# Mutating a minibinder against RNA polymerase subunit Rpo3

Our target is Rpo3, a DNA-directed RNA polymerase subunit from Nanoarchaeota, or possibly one domain of it: MVEISLLYKDTDKFAVDKDKKIHKMKLLIKDETAEFLNSLKRTIEEDVKVLSIEDVYIIDNDSPMWDEMLAHRLGLIVLNTPENIKENQEIKLYLEKDTKGYIYASDIKSDNKDVYPIYPETIIDYIEEGQKVKLEAIAILGNGRKHTKFVPAYVYYYRNATLKLEGDLEKKEIENLGLLNVSIKKGKIVVPKDKEYDRNFMDSIESASKGKIKVIPKNEFVFVLESYGQYSAEKIIIYALDEMEIKLRNLLNQLINN

Our starting design is a 92-residue minibinder: MREERDRELQELGREINRYLRDRYGLVGPFRYDPSEPPEVRLRRFLTIFFALLVRAFRGFFGDGPEDEEEEEELRRLARRLRRFIREFLRDR

Co-folded model of the target and the binder:
């Protein structure tokens, strides 16, 4: 049976909390193929669209940072992407600063109140007394195939595993496991609950026990998605499924008509 | 053995087509033609399998089938089709 279980979510990592976005999700997926999960991962990375600054029109730049570098840094600013943005819609952004000091992402103003930097303290530039920066920018929806600035999340998956004690632990190995908050109770390996599905942690346990605790693969996957902040993590998955469905619907229609 | 497997696949195809028609208005996406090259048949099975999986994932996030009985039927059909695909690949 294909089963999907939520192992973990985290809702509080973004500086602006207007939408209560889920930052990170871990899903346990049983009886599924790596091919499907790889398709989902690639669709997130290549096809899901987010807003990012694409065009910059510099009116004044007295700072020591040249125009092309300033435009590049603006393109890297992570923008909230509201759900109602149309495919070809352009969002106008403005930046004007003439006061000595750092220029932050929060200094950017937008025609759309729902389009704002997720990380307001991101440093864009610095200006001295008497210097000015003034520019206009255009943000558009784009996907990761166009540019990596449009990738919405860090996504990976791995085959889940279990731990098996296959030898007698020495005192040093028990101490090393204790430093990881890992203990042995009645032959059962007890791990911290937040590490129960962490493959890197399981590898650390195997190493700390000098191989006497083995990592045994299971027929199931852990799928991890860490949103960069343009969307909530679950929305990124839904949008990826929308893209997959469009492609599959086209293929299904070809199969019916042939 | 081969004839019985083909008969079971045609029955599964009819169930999938009925489900997709009743729930989504799609007309006959599953088709079995034993004269087709095996590669063409496999591509069709995988395309339908992914379509069923997309619907199951949407259901998990509350953006798919609205009742639990429909979700269970969807998952059952996907599991049966996955089993046929796995057997098809093993025999090649």
């Amino acid at each position: 049976m294909v089963e999907i279980s939520l192992l973990y979510k985290d809702t509080d990592k973004f500086a602006v909390d207007k939408d209560k976005k889920i930052h990170k999700m871990k899903l346990l997926i049983k009886d599924e193929t790596a091919e499907f999960l790889n398709s989902l991962k690639r669709t997130i990375e290549e096809d899901v669209k987010v807003l990012s600054i694409e065009d910059v029109y510099i009116i004044d730049n007295d700072s020591p940072m040249w125009d092309e570098m300033l435009a590049h840094r603006l393109g890297l600013i992570v923008l909230n992407t509201p759900e109602n943005i149309k495919e070809n819609q352009e969002i106008k952004l403005y930046l004007e600063k003439d006061t000595k000091g750092y220029i932050y992402a929060s200094d950017i103003k937008s025609d759309n109140k729902d389009v704002y930097p997720i990380y307001p303290e991101t440093i864009i530039d610095y200006i001295e007394e008497g210097q000015k920066v003034k520019l206009e920018a255009i943000a558009i929806l784009g996907n990761g195939r166009k540019h990596t600035k449009f990738v919405p999340a860090y996504v990976y998956y791995y085959r889940n595993a279990t731990l098996k004690l296959e030898g007698d632990l020495e005192k040093k190995e028990i101490e090393n496991l204790g430093l990881l908050n890992v203990s042995i109770k009645k032959g059962k390996i007890v791990v911290p609950k937040d590490k129960e599905y962490d493959r890197n942690f399981m590898d650390s346990i195997e190493s700390a026990s000098k191989g006497k605790i083995k990592v045994i693969p299971k027929n199931e996957f852990v799928f991890v998605l860490e949103s960069y902040g343009q969307y909530s993590a679950e929305k990124i998955i839904i949008y990826a499924l929308d893209e997959m469905e469009i492609k599959l619907r086209n293929l299904l229609n070809q199969l019916i008509n042939n | 053995m081969r004839e019985e497997r083909d008969r079971e696949l045609q029955e599964l195809g009819r169930e999938i087509n009925r489900y997709l028609r009743d729930r989504y208005g799609l007309v006959g996406p599953f088709r079995y033609d034993p004269s087709e090259p095996p590669e063409v048949r496999l591509r069709r099975f995988l395309t339908i399998f992914f379509a069923l999986l997309v619907r199951a994932f949407r259901g998990f996030f509350g953006d798919g089938p609205e009742d639990e009985e429909e979700e269970e039927e969807l998952r059952r059909l996907a599991r049966r089709l996955r089993r046929f695909i796995r057997e098809f690949l093993r025999d090649r």

Let's look at the site. The target offers a hydrophobic surface built from helix residues such as F36, L241, L248 and L252 and strand residues such as I4, L27 and I29, with acidic D242 and E245 alongside. The binder lays its second helix across this surface, while its third helix reaches the target's N-terminus.

Every structure and every change in binding we discuss is computed, with nothing measured at the bench. Each mutant is made from the running best and compared with it.

## F30Y

We begin in a binder loop with F30Y, and predicted affinity falls sharply. F30 has no stable contact with the target, and the mutant cannot be placed reliably. The contacts don't explain why an added hydroxyl costs so much. We keep F30.

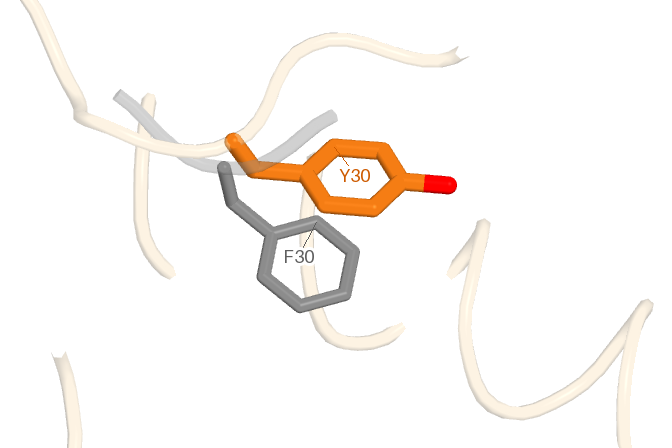
F30Y overlaid on the earlier pose, with the old side chain gray and the new one orange; target residues, blue in these close-ups, are too distant to appear. Dashes in these pictures mark polar contacts in a single prediction; only those that persist from model to model count as bonds in the text.

## R58F

R58F, in binder helix 2, is predicted to bind far worse. The arginine rests against target L241 and forms salt bridges with D242 and E245. A phenylalanine could suit the leucine but cannot pair with the acids, which may be why no dependable binding pose emerges. R58 stays.

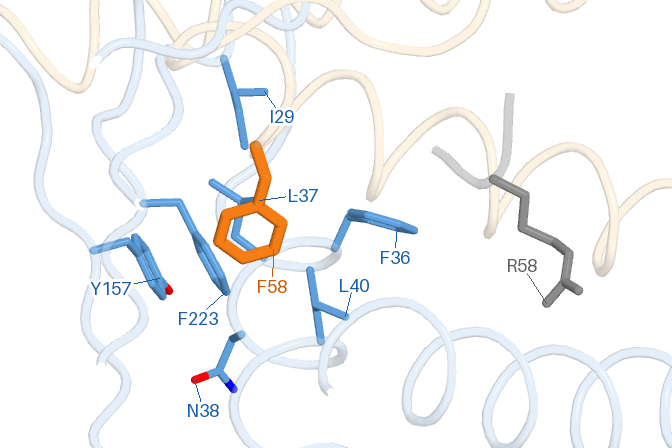
R58F overlaid on the earlier pose, with target residues including I29, F36, L37 and L40.

## R82K

With R82K in binder helix 3, computed binding goes down steeply. R82 lies against target E32, whereas the lysine mutant has no clear position on the target. The charge is preserved, so arginine's reach or its broad guanidinium group may matter, though this contact hardly accounts for so large a loss. We keep the arginine.

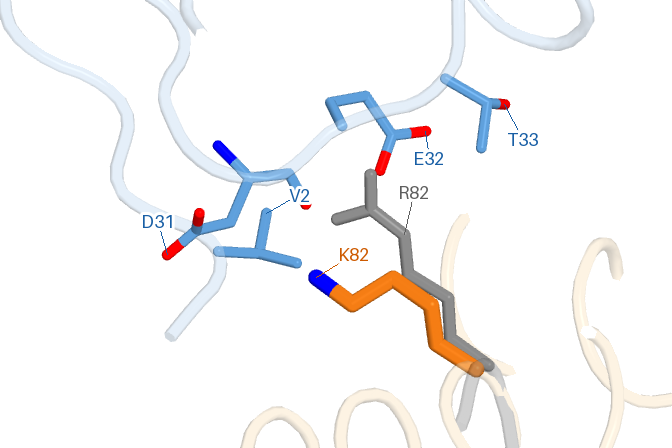
R82K overlaid on the earlier pose, near target V2, D31, E32 and T33.

## F50R and V54D

Next come F50R and V54D together in helix 2, and the mutant scores far below the running best. Binder F50 touches target E35, F36 and L248, and V54 sits among target F36, L241 and M244. After the change, the placement is uncertain. Burying charges on this mostly oily surface is probably costly, but we cannot divide the blame. Neither mutation is kept.

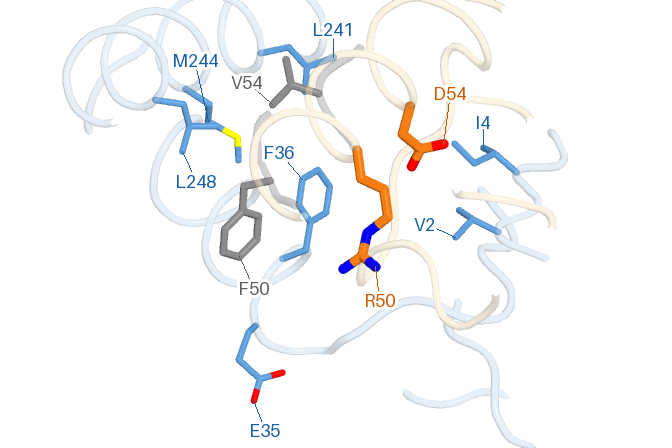
F50R and V54D overlaid on the earlier pose, with target residues including E35, F36, L241, M244 and L248.

## V54M

V54M is predicted to weaken binding. Methionine is still hydrophobic, yet the mutant has no well-defined pose. Perhaps the pocket made by target F36, L241 and M244 takes a compact, branched side chain more readily than a long, flexible one. Valine stays.

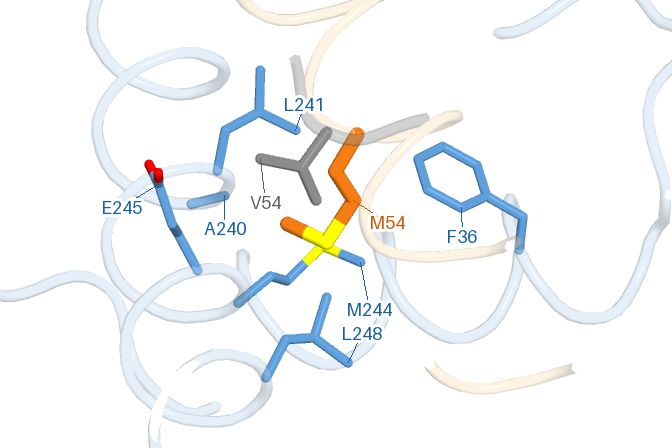
V54M overlaid on the earlier pose, among target F36, A240, L241, M244, E245 and L248.

## L26G and R82F

Pairing L26G in the loop with R82F in helix 3 sends predicted affinity far down. Binder L26 only grazes target R249, and R82 meets target E32. Glycine may loosen the loop, and phenylalanine removes a positive charge beside an acid. Without a trustworthy pose, either explanation remains open, and we stay with the starting design.

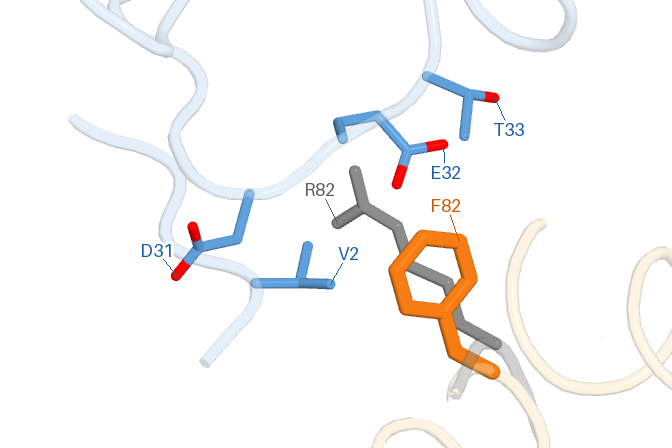
R82F overlaid on the earlier pose, near target V2, D31, E32 and T33.

## L20F and F50N

L20F in helix 1, together with F50N in helix 2, is predicted to bind far better. Where L20 has no lasting contact, F20 reaches target L252. N50 keeps target L248 but gives up E35 and F36. Elsewhere, binder F57 picks up target I237, and binder R82 leaves target E32.

The new ring may cover more hydrophobic surface, or the smaller residue at 50 may let helix 2 settle better. Neither mutation is tested alone, so the credit goes to the pair. This is our new running best.

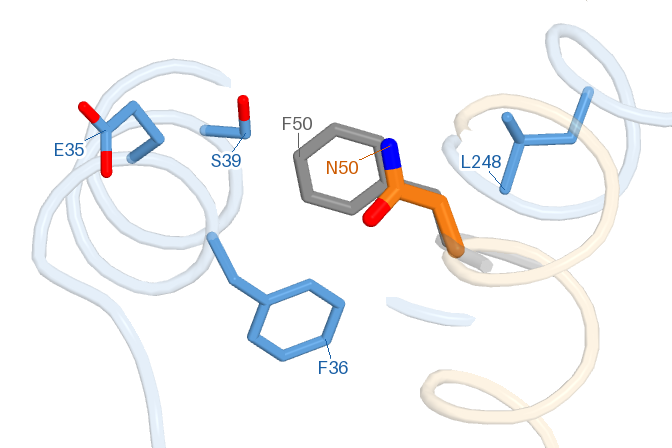
F50N with target E35, F36, S39 and L248.

## L26M

Back in the loop, we try L26M, and computed binding goes up. By now L26 lies against target R249 and L252, and methionine retains only L252. Around it, binder V27 gains target I256 and P29 gains L252. Farther away, binder R58 packs against target D242, while F57 loses I237. The benefit may therefore come from how the loop settles. We carry M26 forward.

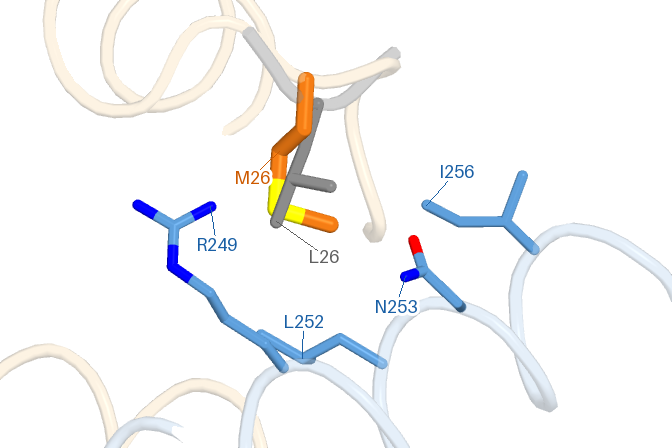
L26M with target R249, L252, N253 and I256.

## R44K and I48V

The helix 2 mutant carrying R44K and I48V scores far below the running best. Lysine still touches target L255 but loses arginine's hydrogen bond to that residue's backbone. Position 48 just brushes target L252 either way. Binder F20 and M26 also come off target L252, and Y24 off R249, although F61 gains target M25. This end of the interface seems to loosen, and either mutation could be responsible. Both are dropped.

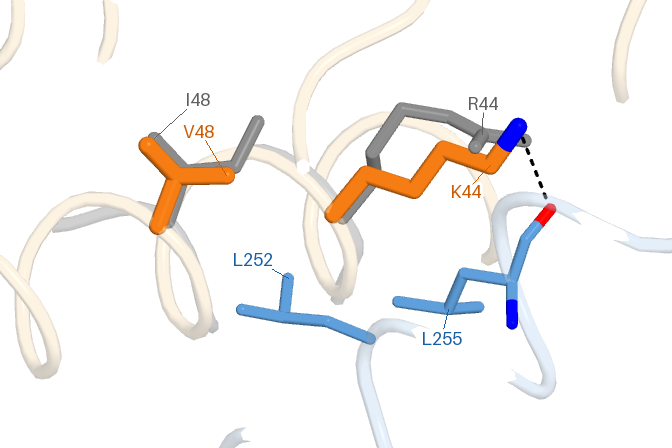
R44K and I48V with target L252 and L255.

## A51G

For A51G, in the middle of helix 2, predicted affinity falls a long way. Alanine lightly touches target L248 and L252, and glycine only skims L248. Some contacts form elsewhere, but binder V27 loses target I256, T47 loses L255, and R31 loses its hydrogen bond to the N258 backbone. Glycine removes a methyl group and tends to destabilize helices, and both effects could contribute. We leave it behind.

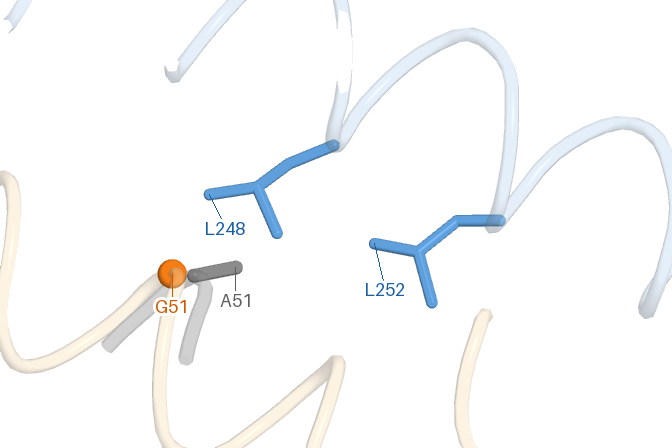
A51G with target L248 and L252.

## A56L

A56L, farther along helix 2, is predicted to strengthen binding. Alanine scarcely reaches target M1 and V2, whereas leucine packs against M1. Binder F49 and R82 join it there, while L53 loses target V2 and F57 loses L40. The larger side chain plausibly helps gather a cluster around the target's first methionine. This mutant becomes the running best.

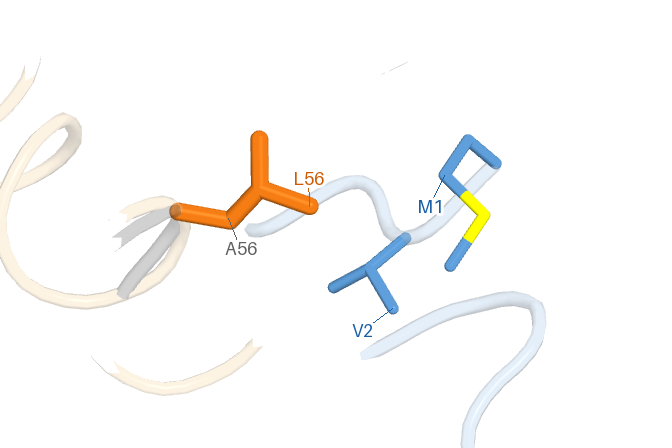
A56L with target M1 and V2.

## R82Y

With R82Y, computed binding goes down sharply. At this stage R82 lies against target M1 and donates a hydrogen bond to the D31 backbone. Tyrosine holds no consistent contact, and other losses include binder A78 on target M1. Arginine apparently combines a flexible stem and a polar tip in a way the ring cannot match, so it stays.

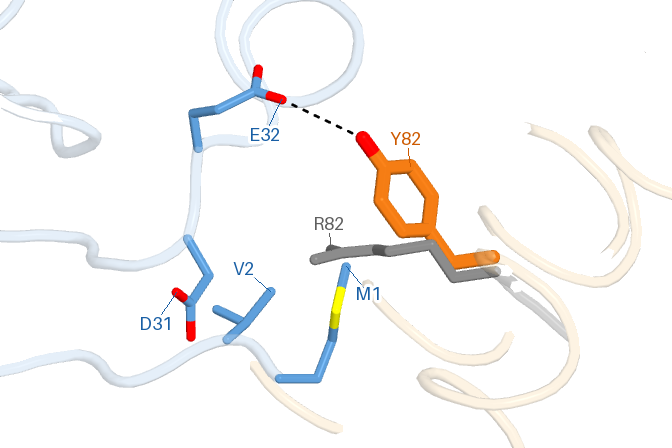
R82Y with target M1, V2, D31 and E32.

## V54I

V54I is predicted to bind worse. Isoleucine keeps valine's contacts with target F36, L241 and M244 and adds E245 and L248, so touching more residues is no guarantee of a gain. The extra carbon may crowd the pocket, but the contacts alone don't show that. We keep valine.

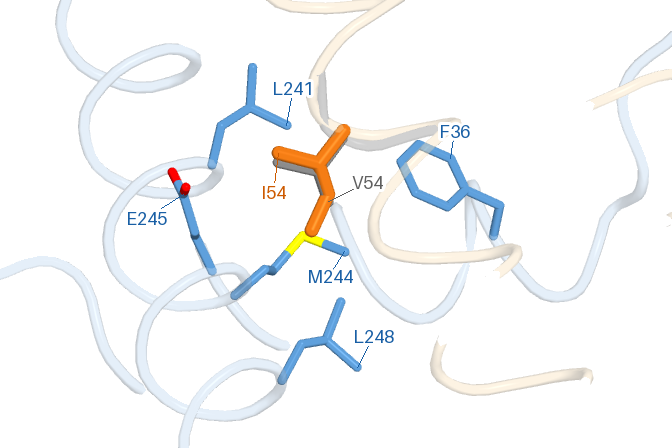
V54I with target F36, L241, M244, E245 and L248.

## A51L

Now A51L, and predicted affinity rises. Alanine's glancing contacts give way to leucine packed against target E245 and L248. Binder R43 gains target L255 and T47 gains L248, while F20 loses L252, and V27 and P29 lose I256. Set beside the glycine result, this suggests room at 51 that a larger, helix-friendly hydrophobic residue can fill. L51 joins the running best.

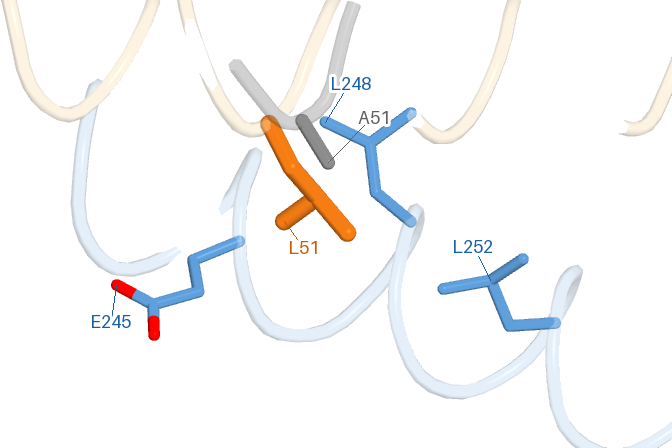
A51L with target E245, L248 and L252.

## F49Y and R82F

F49Y in helix 2 with R82F in helix 3 scores below the running best. Both original residues touch target M1, and R82 now forms a salt bridge with target D31. Afterward, Y49 merely brushes target V2 and E32, and F82 finds no stable partner. Losing the M1 packing and the charge pair is a likely cause, though we cannot separate the mutations. We keep neither.

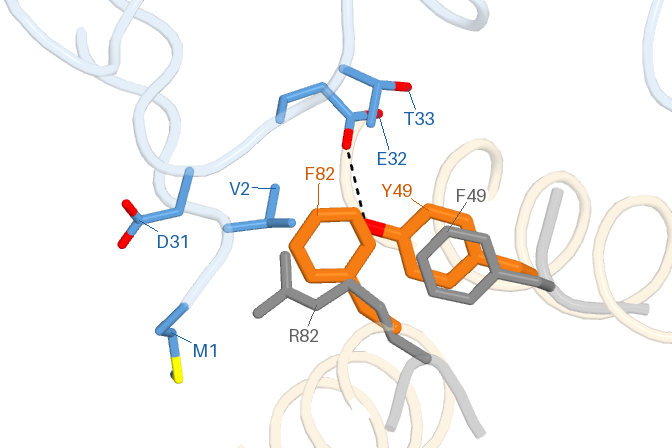
F49Y and R82F with target M1, V2, D31, E32 and T33.

## V54D

On its own, V54D is predicted to weaken binding greatly. Valine sits against target F36 and L241, and with aspartate the binder can no longer be docked with confidence. A carboxylate here would presumably shed water with no positive partner to compensate. The running best is unchanged.

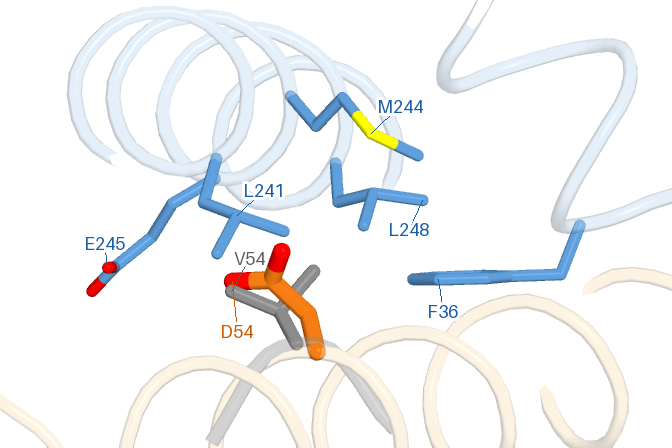
V54D overlaid on the earlier pose, among target F36, L241, M244, E245 and L248.

## V54I with L51 in place

We try V54I again, now with L51 present, and computed binding stays about level. Isoleucine adds target M244 and E245 to F36 and L241, while binder R43 loses target L255 and N50 loses L248. These changes may offset one another, and the mutation's effect appears to depend on its neighbors. Valine remains.

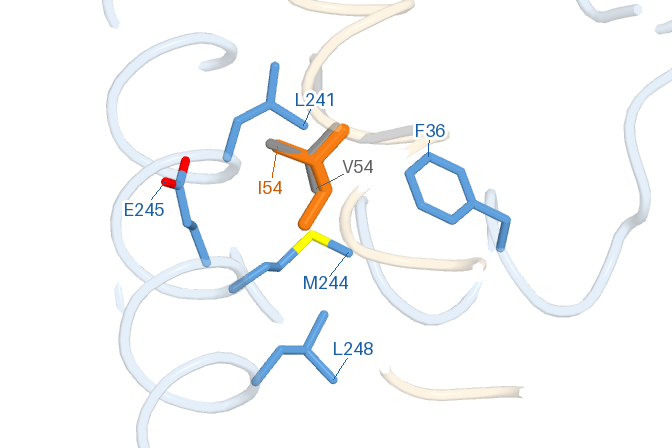
V54I in the L51 design, with target F36, L241, M244, E245 and L248.

## L20F, L26M, F50N, A51L and A56L together

The best design overall carries these five mutations and is predicted to bind far better than the start, with a confidently modelled interface.

Here is its sequence: MREERDRELQELGREINRYFRDRYGMVGPFRYDPSEPPEVRLRRFLTIFNLLLVRLFRGFFGDGPEDEEEEEELRRLARRLRRFIREFLRDR

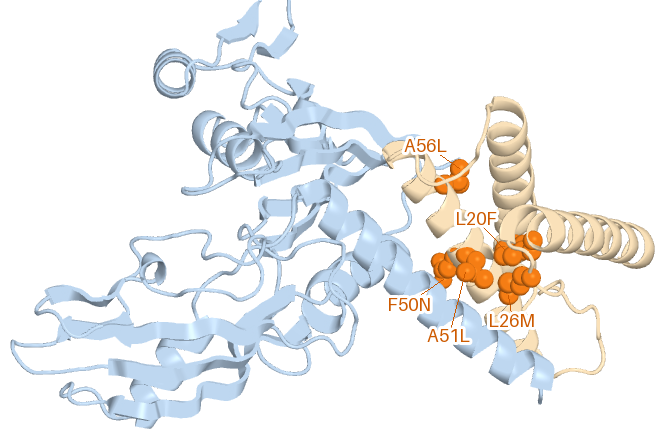
The whole final complex, with the target pale blue, the binder pale orange and the side chains that differ from the start as orange spheres.

So what does this target want? The predictions favor a hydrophobic face on binder helix 2. L53, V54 and F57 gather around target F36, F60 covers the strand residues near I4 and L27, and F61 meets I237 and I238. Of these binder positions, only 54 is tested, and nothing tried there beats compact valine. Leucine is favored over alanine at 51, facing target L248, and at 56, toward target M1. Methionine is favored at 26, and F20 with N50 is supported as a pair.

Around that core, the predictions favor arginine at 58, opposite target D242 and E245, and at 82, beside target M1 and D31. They argue against aspartate or methionine at 54, glycine at 51, phenylalanine at 58, and lysine or an aromatic ring at 82. They also disfavor R44K combined with I48V and, for reasons the contacts don't reveal, tyrosine at 30.